Target, the DNA repair protein RadC from Negativicutes (possibly a single domain of it): MNKDKPLMVRDLPTGERPREKLLSAGANNLSNAELLAILLRTGTKEDSVLRVAEKLLTQQKMYNGVCSLVNLSPQEMSKVKGIGIVKAVTICAALELGKRMLQQTVENEKIINSPATLAEFLMPRLRFEQKEQFMVVLLNMKNHIIANPVISVGSLNSAIVDAREIFKVAINYSAAALIMVHNHPSGDPTPSTEDINVTNKIAEAGNILDIKVLDHLIIGNDKYISLKEQGFF

Starting binder, a nanobody (VHH): QVQLVESGGGLVRPGGSLRLSCAASGSSVSIYTMGWYRQAPGKQRELVARILTSGSTKYADSVKGRFTISRDNAKNAVYLQMNSLKPEDTAVYYCNARGWLDRSEEYWGQGTQVTVSS

Predicted complex (target, then binder):
Amino acid sequence: MNKDKPLMVRDLPTGERPREKLLSAGANNLSNAELLAILLRTGTKEDSVLRVAEKLLTQQKMYNGVCSLVNLSPQEMSKVKGIGIVKAVTICAALELGKRMLQQTVENEKIINSPATLAEFLMPRLRFEQKEQFMVVLLNMKNHIIANPVISVGSLNSAIVDAREIFKVAINYSAAALIMVHNHPSGDPTPSTEDINVTNKIAEAGNILDIKVLDHLIIGNDKYISLKEQGFF
Amino acid sequence: QVQLVESGGGLVRPGGSLRLSCAASGSSVSIYTMGWYRQAPGKQRELVARILTSGSTKYADSVKGRFTISRDNAKNAVYLQMNSLKPEDTAVYYCNARGWLDRSEEYWGQGTQVTVSS
């Protein structure tokens, strides 16, 4: 009696084993079944963990197999042989983290269509700061906010002018454009000559790198100035 | 697509007053830099007044103290109050809206005639 046993993960070359493959090639190079196999850790006597993962992915006929899992309770997942309640809870937790990441992305896709709207979004964060903070609002091709990191804290004279740090961050986020933002702790958003000169220098660098500097907002106490609207650049 | 329609122009004697209105449709005036421009016969179009998205205003030197630009977001309209009118204020007055992130996004109204004459 010769039974065809499934190929177990331990029978794969090291570089093909899901956990080892993730370490060597990165998570984006794994299939959905391979990612689930890592979370499941073990299969059954009859099925490899990859096979168990495949069965879970095909249990529902939905768009994109992974999306079919988002509405399954742990009890529903555990109907798949090899997935007990502990493994099901682990998968549910991973899916919940993914859902929260998607929700955060949707919130960050708030349409910013005026300097007033952006200032209103940032004002609660910046209006009471005791030190100057310089930040960039990074935008995609559709002018949706990708991220809004702080670049420096403290005196912003010549130190806020490091184009290398600004565009390193912009490139790392794959930004198409950016908006410069800083606060004046005095509460008066009136730009200094230095603020204007720095803006022009960074904008020129952005044109060379094809990452346009669309504006520079200066945030005061319940007031702001857009250098673009004011015509400074 | 934003559409701008001016109204309130007409004939007025020197020293008189007019209020121009610009009604917008298709989008909110609150997201644009709004402005009034004028063009007299044989002259180039010139800025008269501008109101920024912040509410800050700018005026041509020739109209400071006499003209006031305002915006009513609830009515989606922009106004130009013109006081102490002079014959040199005679022109076609145009409403303008200019986008923030895409400065090539710009809209003009059809214009309204203002004539200051005895």

Numbering is sequential along each chain and follows no antibody scheme. All binding outcomes here, like the structures behind them, are computed rather than measured.

The target site spans helix residues around I112, P115 and L118, a second helical stretch from K228 to Q230, strand residues including I179 and Y224, and loop residues including S114, N143, L214 and D215. At the start, the binder's CDR1 touches N113 and S114 through I31, and E229 through T33. CDR2 lies along Y224, E229 and Q230. In CDR3, W100 sits among I112, P115, L118, I179 and D215, while L101 rests on N143 and L214. Each variant is built on the incumbent, the best design so far, and compared with it.

## Variant 1: S54N, S56D

With S54N and S56D in CDR2, the nanobody is expected to be a stronger binder. S54 only leans on the target's Y224. N54 keeps that contact and adds hydrogen bonds to Y224, including to its backbone, which is exposed enough to meet an amide side chain. Position 56 goes from no steady contact to a hydrogen bond between the new aspartate and the target's Q230. Either swap could supply the gain, and both enter the incumbent.

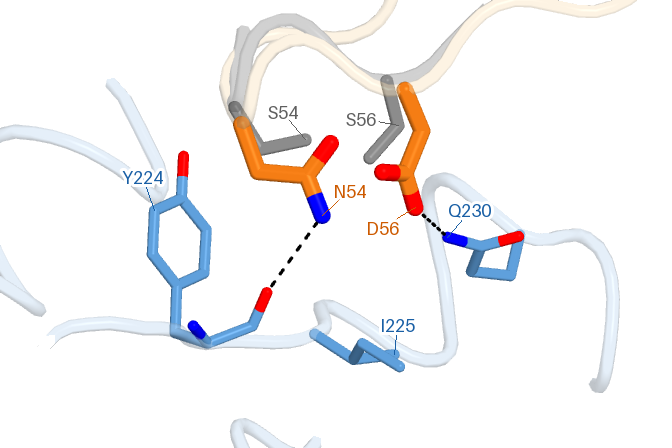
S54N and S56D beside target Y224, I225 and Q230, with old side chains in gray, new ones in orange and target residues in blue. Only one of the repeated predictions is pictured each time, with dashes for its possible hydrogen bonds; the text follows the consensus of the predictions, so the two can differ.

## Variant 2: L52K, W100I

L52K in CDR2 and W100I in CDR3 give what is expected to be a far weaker binder. The incumbent's L52 rests on the target's E229, and W100 fills a largely hydrophobic pocket while hydrogen bonding to D215. The variant has no reliable placement on the target, so its contacts cannot be read. Losing the large indole ring is a plausible cause, though the lysine may contribute. The incumbent stays.

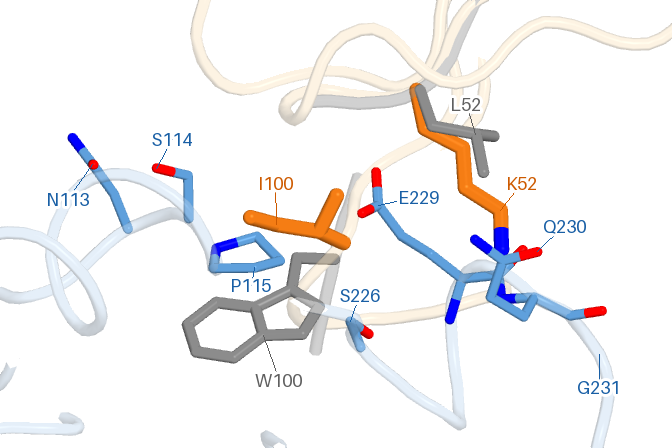
W100I and L52K laid onto the earlier design's pose, near target N113, S114, P115, E229 and Q230.

## Variant 3: N54S, W100F

This variant pairs N54S with W100F and is expected to be a much weaker binder. Restoring serine removes the hydrogen bonds from position 54 to the target's Y224. F100 keeps most of the pocket but loses I112 and, lacking a ring NH, the hydrogen bond to D215. The binder's D56 also releases Q230, and its R98 comes close to the like-charged K228. A new bond from binder R103 to target N143 evidently does not compensate, and neither swap is kept.

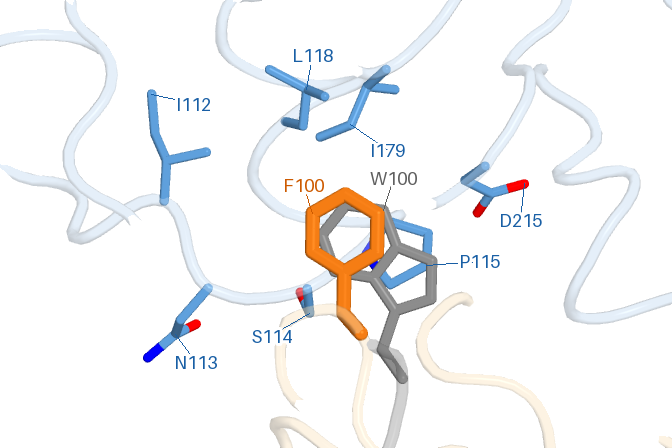
W100F among target I112, P115, L118, I179 and D215.

## Variant 4: T33V, S104D

After T33V in CDR1 and S104D in CDR3, the design is expected to be a stronger binder. Valine is about the size of threonine, with a methyl in place of the hydroxyl, and it trades a hydrogen bond to the target's E229 for packing against that residue. The lost bond may be dispensable because the binder's T53 also bonds to E229. Position 104 has no steady contact before or after, so the contacts do not clearly explain the gain. Both swaps carry forward.

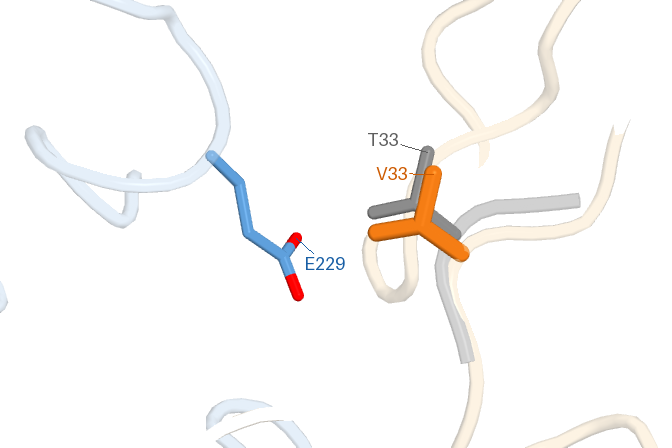
T33V next to target E229.

## Variant 5: T53Q, R103W

A far weaker binder is expected from T53Q in CDR2 with R103W in CDR3. The incumbent's T53 packs against the target's P115 and E229 and hydrogen bonds to Y224 and E229 through side chain and backbone, whereas R103 has no steady partner. No dependable pose emerges for the variant. A long glutamine probably fits this close network poorly, although the added tryptophan cannot be cleared. The incumbent holds.

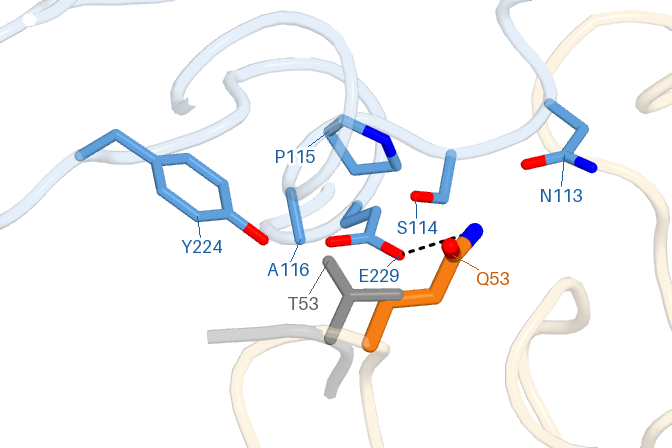
T53Q near target S114, P115, Y224 and E229.

## Variant 6: W100I, R103Y

Combining W100I with R103Y leaves a design expected to be a much weaker binder. I100 keeps the target's P115 but otherwise leaves the pocket for K228 and E229, giving up the D215 hydrogen bond. The binder's L101 moves from N143 toward N113, S114 and I179, as though partly filling the vacancy. Y103, like the arginine, finds no steady contact. This suggests that isoleucine is too small to stand in for tryptophan, and both swaps are dropped.

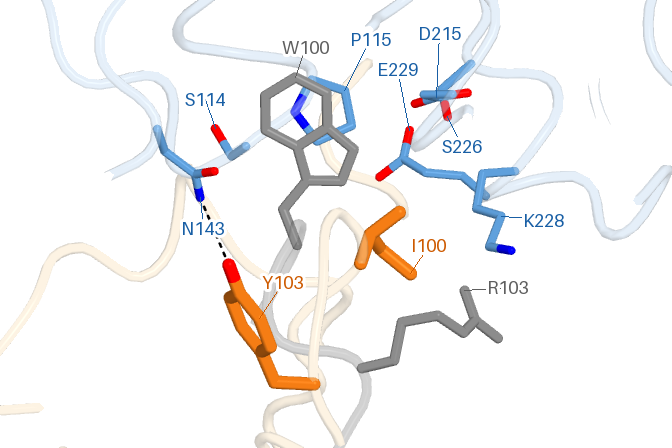
W100I and R103Y with target P115, N143, D215, K228 and E229.

## Variant 7: I31N, N54V

The swaps I31N in CDR1 and N54V in CDR2 are expected to make a far weaker binder. In the incumbent, I31 lies against the target's N113 and S114, and N54 hydrogen bonds to Y224. The variant cannot be placed with confidence. Asparagine offers less nonpolar surface at 31 and valine has no polar side-chain group at 54, so either could be responsible. The incumbent is unchanged.

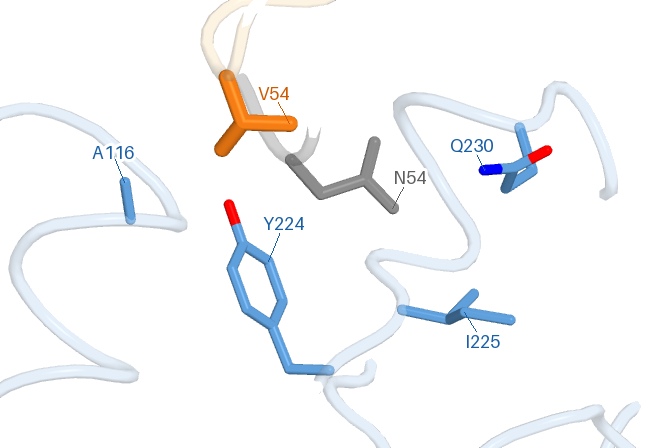
N54V near target A116, Y224, I225 and Q230.

## Variant 8: L101I, R103E

L101I and R103E, both in CDR3, yield what is expected to be a stronger binder. I101 keeps the leucine's contacts with the target's N143 and L214 but not with I112. Where R103 had no steady partner, E103 forms salt bridges with the target's K212 and K228 and also packs against K228. Presenting a negative charge to these lysines is the likelier source of the gain, though it is not tested alone. This variant becomes the incumbent.

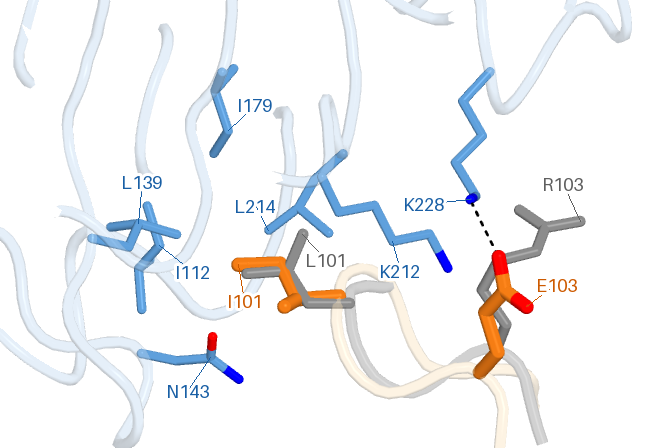
L101I and R103E with target I112, N143, K212, L214 and K228.

## Variant 9: S30T, I101T

With S30T in CDR1 and I101T in CDR3, expect a much weaker binder. The incumbent's S30 only grazes the target's S114, while I101 sits on N143 and L214. The variant's pose is too uncertain to show new contacts. Threonine is smaller and more polar than isoleucine and may cover L214 poorly, but an effect at position 30 remains possible. Neither swap is retained.

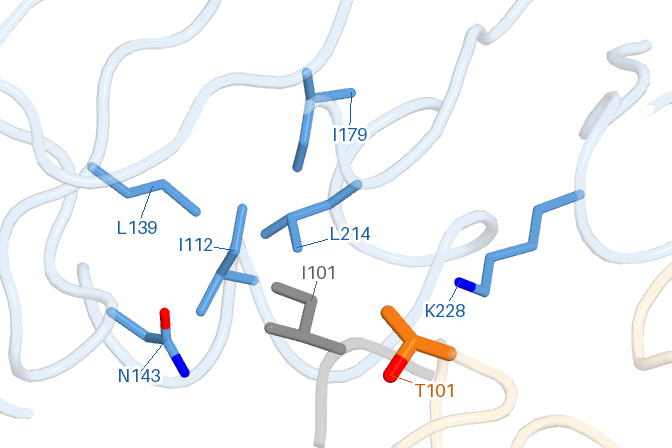
I101T laid onto the earlier design's pose, near target I112, L139, N143, I179 and L214.

## Variant 10: T53Q, D56S

T53Q returns alongside D56S, and the result is expected to be a far weaker binder. The swaps replace the threonine bonded to the target's Y224 and E229 and the aspartate bonded to Q230. As in variant 5, no trustworthy pose is found. Glutamine at 53 is the shared change, which strengthens the suspicion against it without isolating it. The incumbent remains.

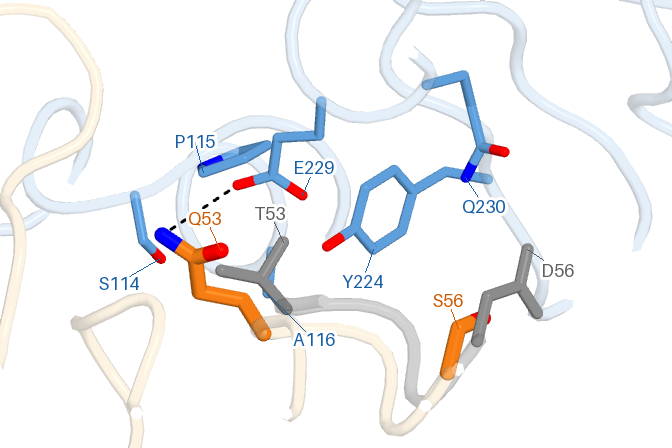
T53Q and D56S near target P115, Y224, E229 and Q230.

## Variant 11: T53A, D56E

The design carrying T53A and D56E is expected to be a much weaker binder. A53 still touches the target's P115 and keeps a backbone hydrogen bond to E229, but it loses Y224 and the bonding that the threonine hydroxyl provided. E56 preserves the hydrogen bond to Q230, although the binder's L52 slips off that residue. The contacts point mainly to position 53, and both swaps are set aside.

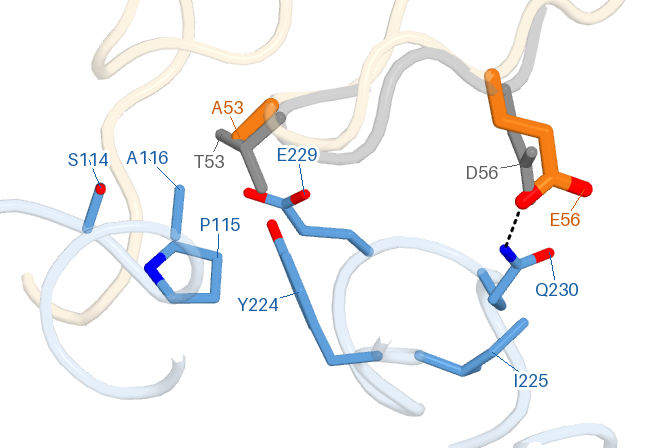
T53A and D56E with target P115, Y224, E229 and Q230.

## Variant 12: W100F, E103S

From W100F and E103S comes a design expected to be a far weaker binder. F100 stays in the pocket and picks up the target's N113, but loses I112, L118 and the D215 hydrogen bond. Short, neutral S103 has no steady contact, so the salt bridges to K212 and K228 disappear. Both losses probably matter, and the incumbent stands.

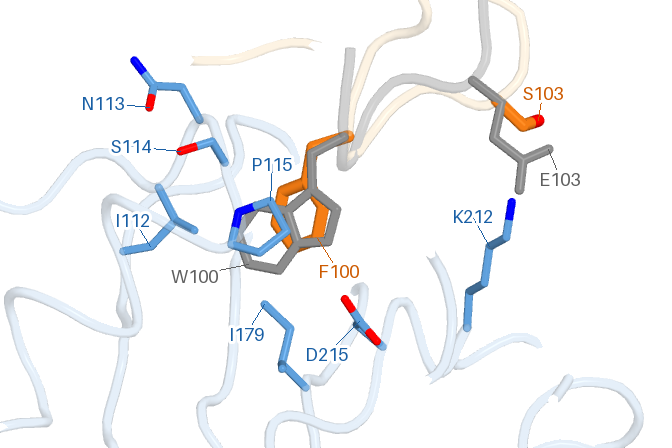
W100F and E103S with target I112, P115, I179, K212 and D215.

## Variant 13: I31L, T53A

I31L together with T53A is expected to give a much weaker binder. L31 keeps the target's S114 but not N113. This time A53 has no steady contact at all, and its CDR2 neighbors loosen too: N54 loses its hydrogen bonds to Y224, and L52 leaves Q230. T53 may therefore help seat the whole loop, though the milder disruption in variant 11 suggests that the accompanying swap also matters. The incumbent is kept.

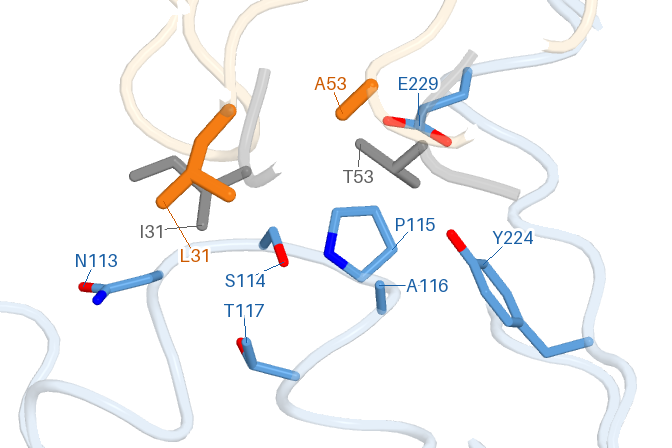
T53A and I31L near target N113, S114, P115, Y224 and E229.

## Variant 14: V33P, T53S

With V33P and T53S, the nanobody is expected to be a far weaker binder. P33 packs against the target's E229 as valine does. S53 retains the hydroxyl and most hydrogen bonds, losing the packing on E229 and the backbone bond to Y224. The binder's I31 leaves N113, which W100 now touches. These shifts seem small for so large a drop. Threonine's methyl may matter, or proline may strain the backbone of CDR1. Neither swap goes forward.

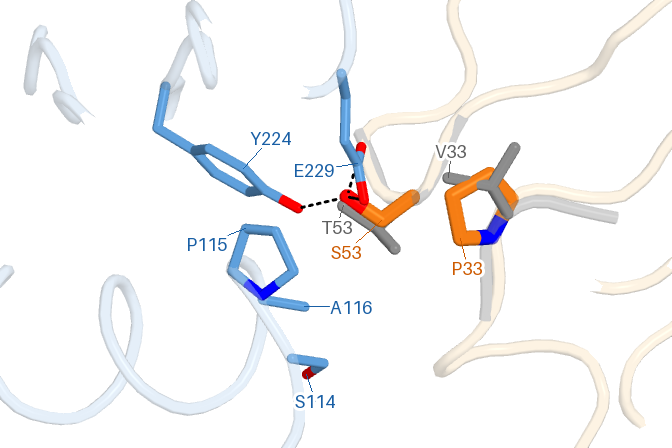
T53S and V33P with target S114, P115, Y224 and E229.

## Variant 15: N54V, E103W

A much weaker binder is expected when N54V joins E103W. V54 touches the target's Y224 without hydrogen bonding, and the neighboring T53 loses its bonds to Y224 as well. W103 lies against K228 and E229 but cannot form the glutamate's salt bridges. The binder's D104 now pairs with K212, consistent with that patch favoring acidic partners, yet this does not rescue the variant. The incumbent stays in place.

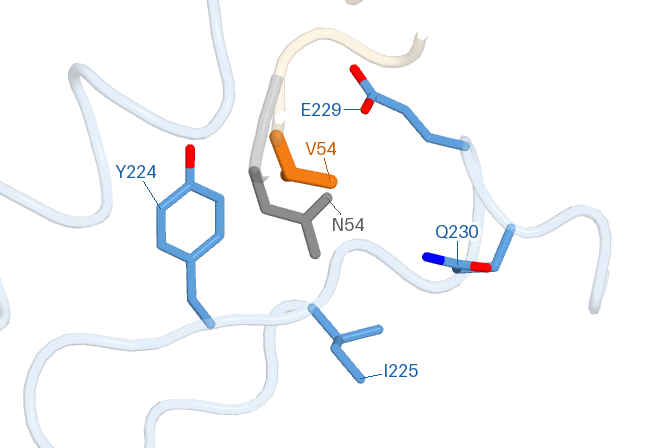
N54V beside target Y224, I225, E229 and Q230.

## Variant 16: V33I, L52I

V33I and L52I are expected to produce a weaker binder. I33 still packs against the target's E229, and I52 against E229 and Q230, but the binder's K58 loses its hydrogen bond to Q230. Extra bulk at 33 or different branching at 52 may nudge CDR2 out of position, though the contacts do not say which. The incumbent is retained.

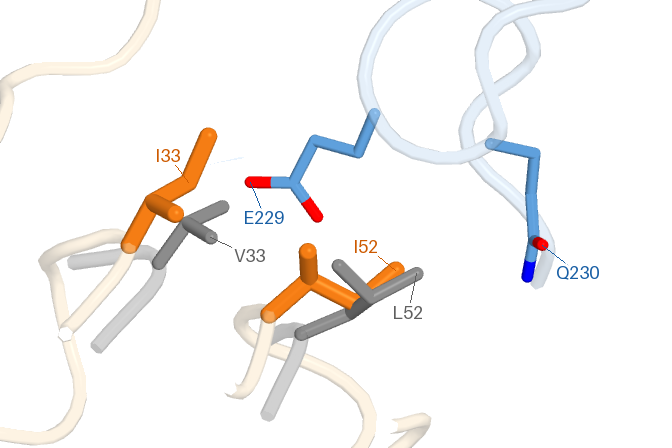
L52I and V33I next to target E229 and Q230.

## The resulting design

The best design overall is variant 8, carrying T33V, S54N, S56D, L101I, R103E and S104D. It is expected to be a far stronger binder than the starting nanobody, and its interface is predicted with confidence.

Final sequence: QVQLVESGGGLVRPGGSLRLSCAASGSSVSIYVMGWYRQAPGKQRELVARILTNGDTKYADSVKGRFTISRDNAKNAVYLQMNSLKPEDTAVYYCNARGWIDEDEEYWGQGTQVTVSS

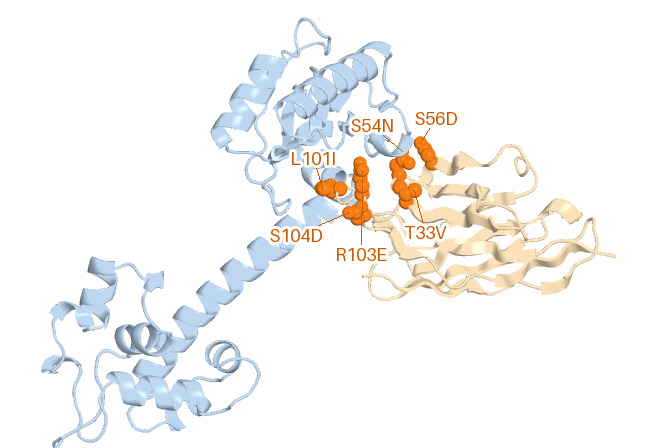
The whole final complex, with the target in pale blue, the binder in pale orange and the side chains that differ from the start as orange spheres.

## What this target wants

Every swap comes paired with another, so these preferences are inferences. In CDR3, the predictions favor tryptophan at 100, large enough to span the target's I112, P115, L118 and I179 while hydrogen bonding to D215. They favor a branched hydrophobic residue at 101 against L214, and glutamate at 103 facing K212 and K228.

In CDR2, they favor threonine at 53, whose compact shape and hydroxyl suit P115, Y224 and E229, and asparagine at 54 to bond with the Y224 backbone. D56 and K58 supply polar partners for Q230. Around this network, the favored packing comes from V33 and L52 against E229, and I31 against N113 and S114.

The predictions argue against shrinking W100, even to phenylalanine, replacing T53, removing the amide at 54, putting threonine at 101 or losing the negative charge at 103. Even conservative swaps around E229 and Q230 call for caution, since they can preserve their own contacts while a neighbor loses a hydrogen bond.